The target is HPt domain-containing protein, from an unclassified member of the Bacillota, and its sequence is: MEENISLFIKDMGIDSLEDIVGLYQDFMDECNQLVLEIEKSFEENSFDMVFTEKLLHNLKGVSANLYVNEVFEKATILDDLLKTQDKNSYVYKEMFHLWQQVLAAYTVAKVGIINYFLQRGYNLTS
The binder is a nanobody, numbered like the target sequentially along the chain shown, and its starting sequence is: QVQLVESGGGLVQAGGSLRLSCAVSGRFIRILAMGWFRQAPGKEREFVATITWRGGTTLYADSVKGRFTISRDTAKNMVFLQMNSLKIEDTALYYCAVEAIILDDDGSLSELYAYWGQGTQVTVSS

Predicted structure:
């Protein structure tokens, strides 16, 4: 995560970490909400694939914007699968498996973000 | 309300093994993932390993791949870290963490939150 955030700061040309801390706090707040909604979707008796794809697409986009590359990569794979729907039951198990990979990547990325800013004197909450 | 209790730390010679345990207690939570993090004196807290609760998907830091194994007992709300081939550089305070959803009174999913243990010391001597 350190290399990714450092590259983001360089590319944005921002001299103040204070301006960037807020972006990463907003990222975690939004992604926490997306994760909650995706978990709800996988628990429904009737799996809403279209709504779930919208959520994954949003997660993919915000991850790309802030160089959270590991989440972006995993979310892209699942989003692509959701777009190519088949009525075959194999798709549900594969979607759930890919979602677990996104979830694992996100939990690690959050700690990396928090640690990056904590070392530089900024406290974030997840 | 949510508590994490780590155990299994101690002093061990290089090349040896230890097994860490962490138990989560608390009501009205749903665990999404658990993991292990570590902090050596004068260093940043770093990721060690994570496991997703429903899917059992694992991720490891490159520095521990092939030597450490994370596992879970979902019935007991416990996570374990088997540490083999220990090196002096593995000396650190090891923290358990949980990513969980807080449940509302009616059992609906409310909010995503991370909880941390107090840590257990692992010391590797030559």
């Amino acid at each position: 995560m350190e290399e990714n955030i450092s590259l983001f700061i360089k590319d944005m040309g921002i001299d103040s970490l204070e301006d960037i801390v807020g972006l990463y706090q907003d990222f975690m707040d939004e992604c926490n909400q997306l994760v909650l909604e995706i978990e709800k979707s996988f628990e429904e008796n009737s799996f809403d694939m279209v709504f779930t794809e919208k959520l994954l697409h949003n997660l993919k986009g915000v991850s790309a914007n802030l160089y959270v590359n590991e989440v972006f990569e995993k979310a892209t794979i699942l989003d692509d699968l959701l777009k190519t729907q088949d009525k075959n039951s194999y798709v549900y198990k594969e979607m759930f498996h890919l979602w677990q990979q996104v979830l694992a990547a996100y939990t690690v990325a959050k700690v990396g973000i928090i640690n990056y800013f904590l070392q530089r004197g900024y406290n974030l909450t997840s | 309300q949510v508590q994490l209790v780590e155990s299994g730390g101690g002093l061990v010679q290089a090349g040896g093994s230890l097994r860490l345990s962490c138990a989560v207690s608390g009501r009205f939570i749903r665990i999404l993932a658990m993991g292990w993090f570590r902090q050596a004196p004068g260093k940043e807290r770093e990721f060690v390993a994570t496991i997703t609760w429903r899917g059992g998907t694992t991720l490891y830091a490159d520095s521990v791949k092939g030597r450490f194994t994370i596992s879970r007992d979902t019935a007991k709300n416990m996570v374990f870290l088997q540490m083999n081939s220990l090196k002096i550089e593995d000396t650190a305070l090891y923290y358990c963490a949980v990513e969980a959803i807080i449940l509302d009174d009616d059992g609906s999913l409310s909010e995503l939150y991370a909880y941390w243990g107090q840590g257990t010391q692992v010391t590797v001597s030559s």
Every structure and every effect described here was computed from models of the complex and its interface; none was measured by experiment.

The first variant combines two edits in the binder's CDR3, L109V/A114D. Here's the takeaway for L109V/A114D: binding is predicted to deteriorate sharply. In the starting design, L109 lies against L36 and K40 of the target, while A114 only grazes the target's S126. The variant's predicted complex has no settled arrangement, so its new contacts cannot be read, and this pair alone does not show which edit does the harm. The starting design remains the working design.

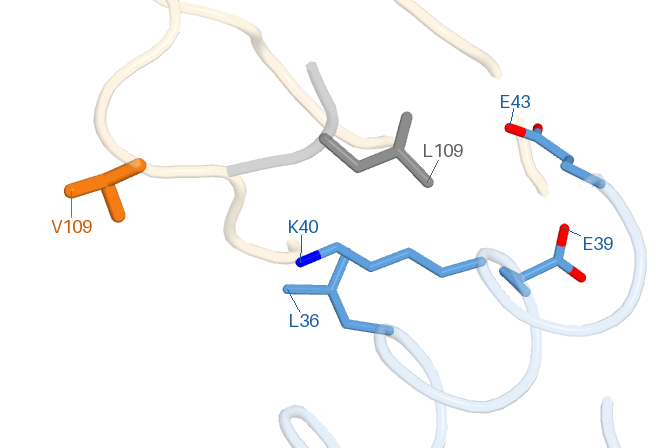
Close-up of L109V, the variant laid onto the earlier design's pose, with the old side chain gray, the new one orange and the target's L36, E39, K40 and E43 blue. Throughout, dashed lines are the polar contacts of just the one model drawn; the text counts only contacts that most of the models share.

The next variant makes L109V alone. If you make L109V in this binder, predicted binding to the target goes down, plainly but less steeply than with the pair. Valine is shorter than leucine, and V109 keeps no lasting contact with the target's L36 or K40; that loss may contribute to the decline. The gap between the two variants suggests that A114D adds harm of its own. The working design is unchanged.

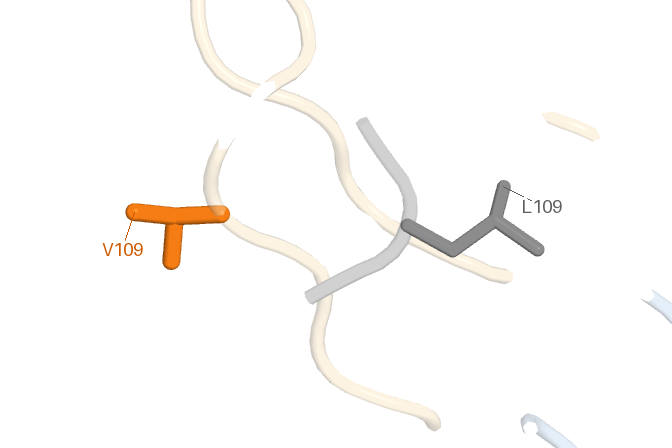
Close-up of L109V, the old binder laid onto the new pose, with no target residue close enough to be drawn.

T52R/G55V/A114H places two edits in CDR2 and one in CDR3. In terms of binding the target, T52R/G55V/A114H presumably makes the binder far inferior to the working design, which stays in place. Before the edits, the binder's T52 hydrogen-bonds to the target's Q100 and nestles against L103 and A104, and the backbone of G55 also hydrogen-bonds to Q100. Afterwards the model settles on no reliable pose. All three new side chains are larger, so crowding is a reasonable inference, but the blame cannot be divided.

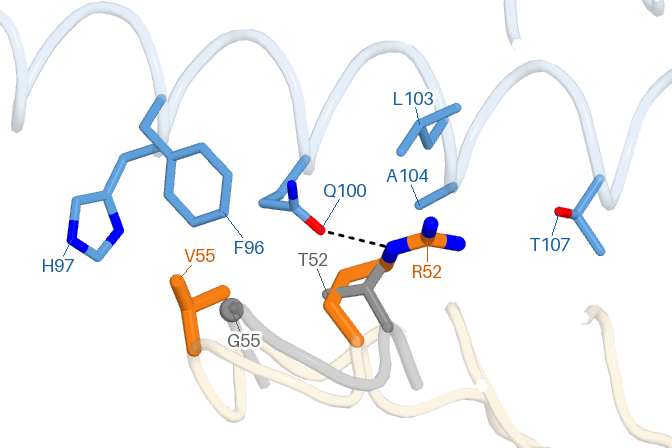
Close-up of T52R and G55V, with the target's F96, H97, Q100, L103, A104 and T107.

G55L tests the CDR2 glycine by itself. For the G55L variant, the predicted strength of binding shrinks greatly, and the working design stands. G55 meets the target's Q100 through its backbone. Leucine has a backbone too, but it adds a bulky side chain where glycine has none, which probably prevents the same close approach. The new contacts themselves are too uncertain to describe.

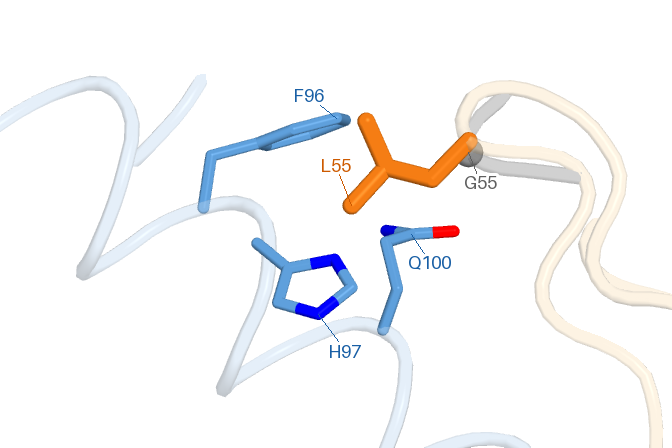
Close-up of G55L, the variant laid onto the earlier design's pose, with the target's F96, H97 and Q100.

A33L/T52Y/L59R changes one CDR1 residue and two in CDR2. Here's the takeaway for A33L/T52Y/L59R: binding is predicted to deteriorate badly, and none of the edits is kept. A33 lightly touches the target's T107, T52 holds Q100 and fits against L103 and A104, and L59 brushes A104 and V108. The replacements are all larger, and the complex no longer resolves into a dependable pose. Too much bulk is again the likely theme, though the three effects remain tangled.

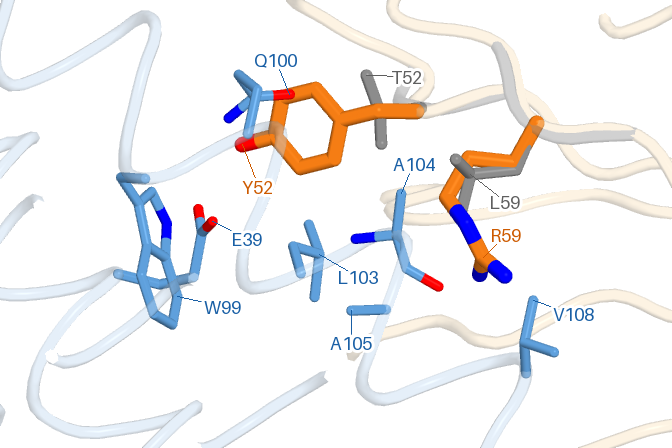
Close-up of T52Y and L59R, the variant laid onto the earlier design's pose, with the target's E39, W99, Q100, L103, A104, A105 and V108.

I101V/L109N makes two edits in CDR3. If you make I101V/L109N in this binder, binding to the target is predicted to stay put, so the working design is kept as it was. V101 still rests on the target's L36 but loses E39, while N109 retains K40 and gives up L36. Elsewhere, the binder's T50 gains contact with A104, the R54 side chain hydrogen-bonds to the backbone of F42, and Y113 meets S126. These gains may offset the losses.

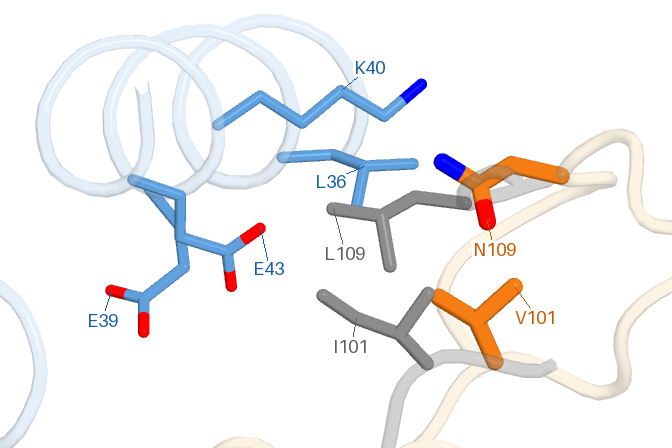
Close-up of L109N and I101V, with the target's L36, E39, K40 and E43.

R30S/L32K/L59M edits two CDR1 residues and one in CDR2. In terms of binding the target, R30S/L32K/L59M presumably makes the binder far inferior to the working design, which does not change. R30 forms a salt bridge with the target's E43, L32 sits against E39 and L103, and L59 skims A104 and V108. No trustworthy pose emerges for the variant. Serine carries no charge to pair with E43, a probable part of the loss, but the other two edits could matter as much.

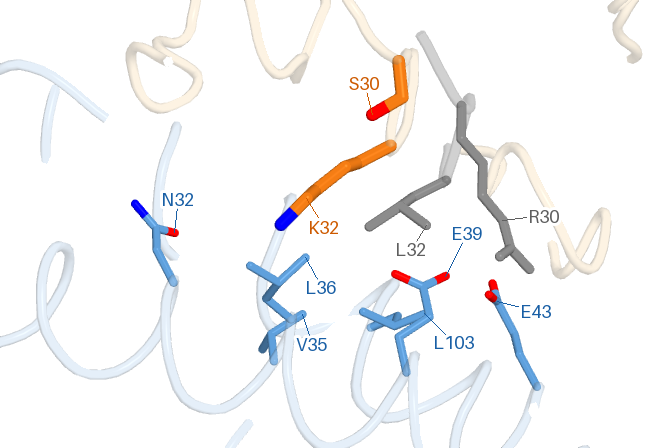
Close-up of L32K and R30S, with the target's N32, V35, L36, E39, E43 and L103.

G55R/L59A returns to CDR2 with two edits. For the G55R/L59A variant, the predicted strength of binding shrinks greatly, and the working design is retained. G55 again starts with its backbone hydrogen bond to the target's Q100, and L59 with its light touch on A104 and V108. The modelled complex is again unsettled. The outcome at G55 echoes that of leucine, consistent with little room for any side chain there, though L59A may also contribute.

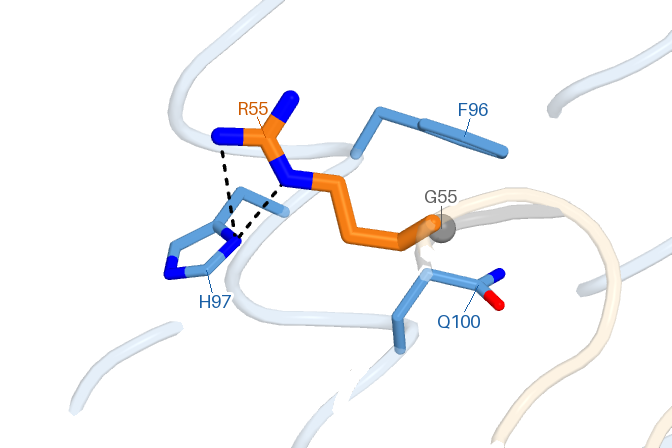
Close-up of G55R, with the target's F96, H97 and Q100.

T57V/L109P joins a CDR2 edit to one in CDR3. Here's the takeaway for T57V/L109P: binding is predicted to improve, and both edits enter the working design. V57 stays against the target's Q100 and Q101, just as T57 did. P109 leaves K40 and only grazes L36, so contacts do not explain the gain. Proline's stiffer backbone might steady the loop, but that is an inference, and the two edits are not separated.

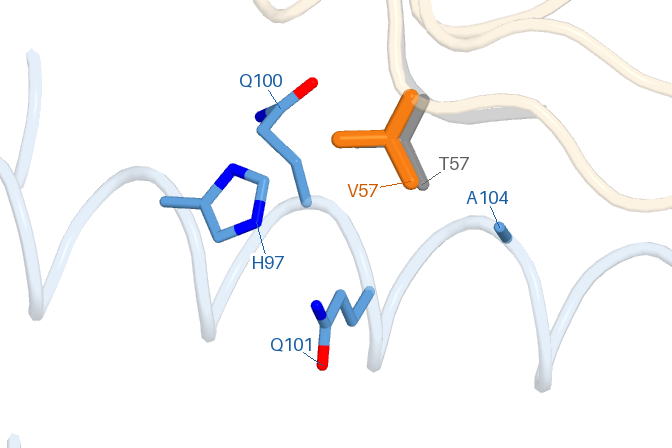
Close-up of T57V, with the target's H97, Q100, Q101 and A104.

L59I/S108N pairs a CDR2 edit with a CDR3 edit. If you make L59I/S108N in this binder, binding to the target is predicted to go up, and the working design now carries both. I59 keeps the contact with the target's A104 and adds V108, a small gain in nonpolar contact that may help. Position 108 has no lasting contact with the target before or after, so any share owed to N108 is unexplained.

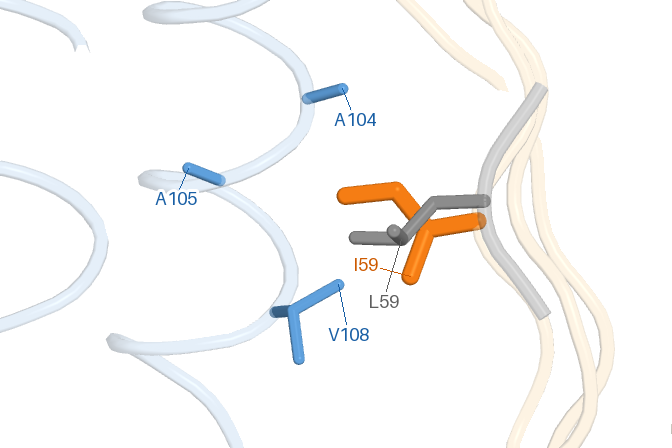
Close-up of L59I, with the target's A104, A105 and V108.

R54H/L112A alters CDR2 and CDR3 together. In terms of binding the target, R54H/L112A presumably makes the binder far inferior to the working design, which is left alone. R54 makes a salt bridge with the target's E39 and lies along F96; H54 only grazes F96 and Q100. L112 covers N32 and V35, whereas the smaller A112 keeps V35 and a backbone hydrogen bond with N32. The binder's I101 also loses E39. Losing the salt bridge is a likely cost, but not one isolated from L112A.

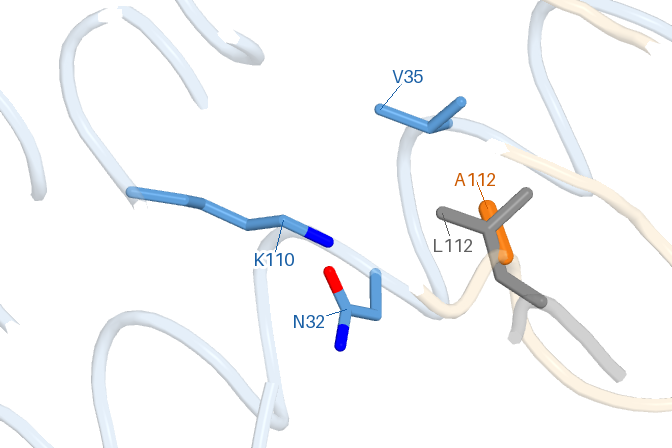
Close-up of L112A, with the target's N32, V35 and K110.

R54Y/I101Y again pairs CDR2 with CDR3. For the R54Y/I101Y variant, the predicted strength of binding shrinks greatly, and neither edit is kept. Y54 rests on the target's Q100 but cannot replace the salt bridge with E39. Y101 keeps L36 and E39 and adds a hydrogen bond to the backbone of V35. The whole pose shifts: the binder's R30 now pairs with E39, while L32 loses both E39 and L103. The missing charge at position 54 probably matters, as it may with histidine, although the edits act together here.

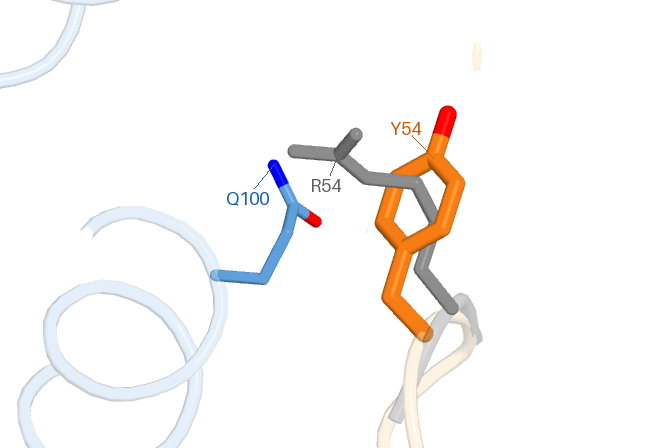
Close-up of R54Y, the old binder laid onto the new pose, with the target's Q100.

S110V is a single edit in CDR3. Here's the takeaway for S110V: binding is predicted to improve, and V110 joins the working design. Both serine and valine only skim the target's L36, so the contacts say little about why. A nonpolar side chain may simply suit the neighborhood of that leucine better than a hydroxyl.

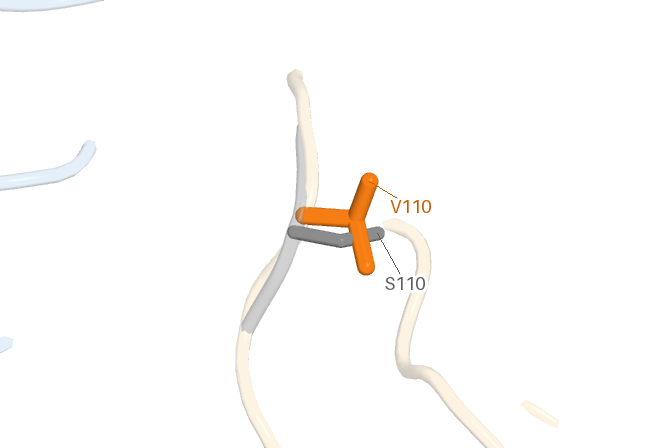
Close-up of S110V, with no target residue close enough to be drawn.

I59L/I102L restores the original leucine in CDR2 and changes a CDR3 residue. If you make I59L/I102L in this binder, binding to the target is predicted to stay put, and the working design keeps both isoleucines. L59 touches the target's A104, A105 and V108 lightly, where I59 sits more firmly on A104. Residue 102 has no steady contact in either form. Leucine and isoleucine are similar in size and polarity, which fits the small effect.

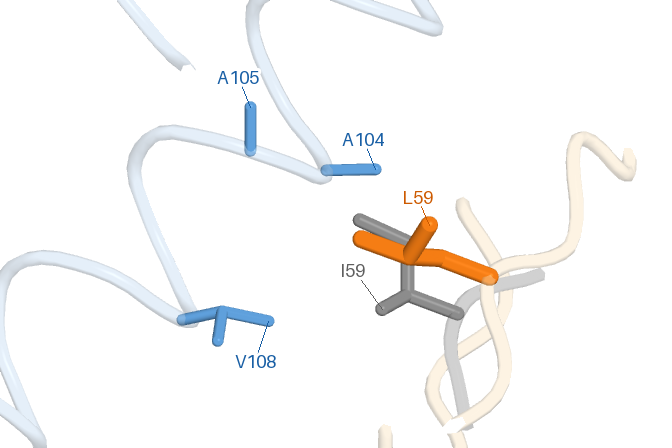
Close-up of I59L, with the target's A104, A105 and V108.

I59L/I102L/Y113E repeats that pair and adds a third edit, in CDR3. In terms of binding the target, I59L/I102L/Y113E presumably makes the binder superior to the working design, and all three edits are adopted. L59 holds the target's A104 as I59 did, and neither residue 102 nor residue 113 makes steady contact before or after. Since the pair alone changes little, Y113E is the likely source of the gain, at least in this setting, but the contacts do not show how it helps.

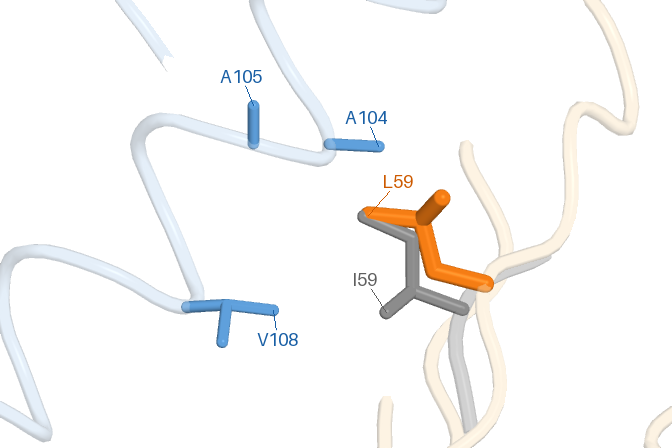
Close-up of I59L, with the target's A104, A105 and V108.

This last design is the best overall, and it is predicted to bind far better than the start. It differs from the starting design by T57V, I102L, S108N, L109P, S110V and Y113E; position 59 is leucine once more. Its sequence is: QVQLVESGGGLVQAGGSLRLSCAVSGRFIRILAMGWFRQAPGKEREFVATITWRGGVTLYADSVKGRFTISRDTAKNMVFLQMNSLKIEDTALYYCAVEAILLDDDGNPVELEAYWGQGTQVTVSS

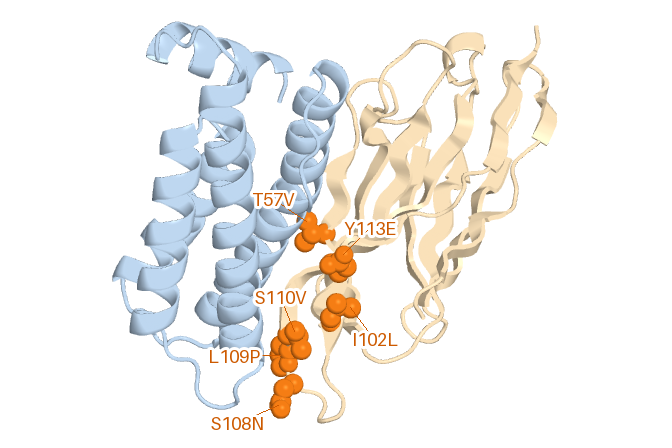
The whole final complex, with the target pale blue, the binder pale orange and the side chains that differ from the start shown as orange spheres.

Taken together, the predictions favor a binder that meets this target's helices with a few well-placed charges, a close-fitting CDR2 and a nonpolar CDR3. Arginine suits position 30, facing the target's E43, and position 54, facing E39 and F96; both replacements tried at 54 fare far worse, though always alongside another edit. Position 55 needs glycine: leucine fails there alone, and valine and arginine fail in company. Threonine at 52 reaches Q100, L103 and A104, and the larger arginine and tyrosine appear only in variants that do poorly. Position 57 accepts valine, and position 59 accepts leucine or isoleucine against A104.

Nonpolar side chains at 32, 101 and 112 cover the target's L36, V35 and L103 between them; valine at 101 is tolerated alongside L109N, while the evidence against changing 32 and 112 comes only from combined edits. Position 109 does not follow contact alone, since valine there is unfavorable but proline belongs to an improved pair. Valine at 110 and, probably, glutamate at 113 help with little or no direct contact, a reminder that a useful edit need not touch the target. The main things to avoid are side chains at 55, bulk at 52 and the loss of positive charge at 54.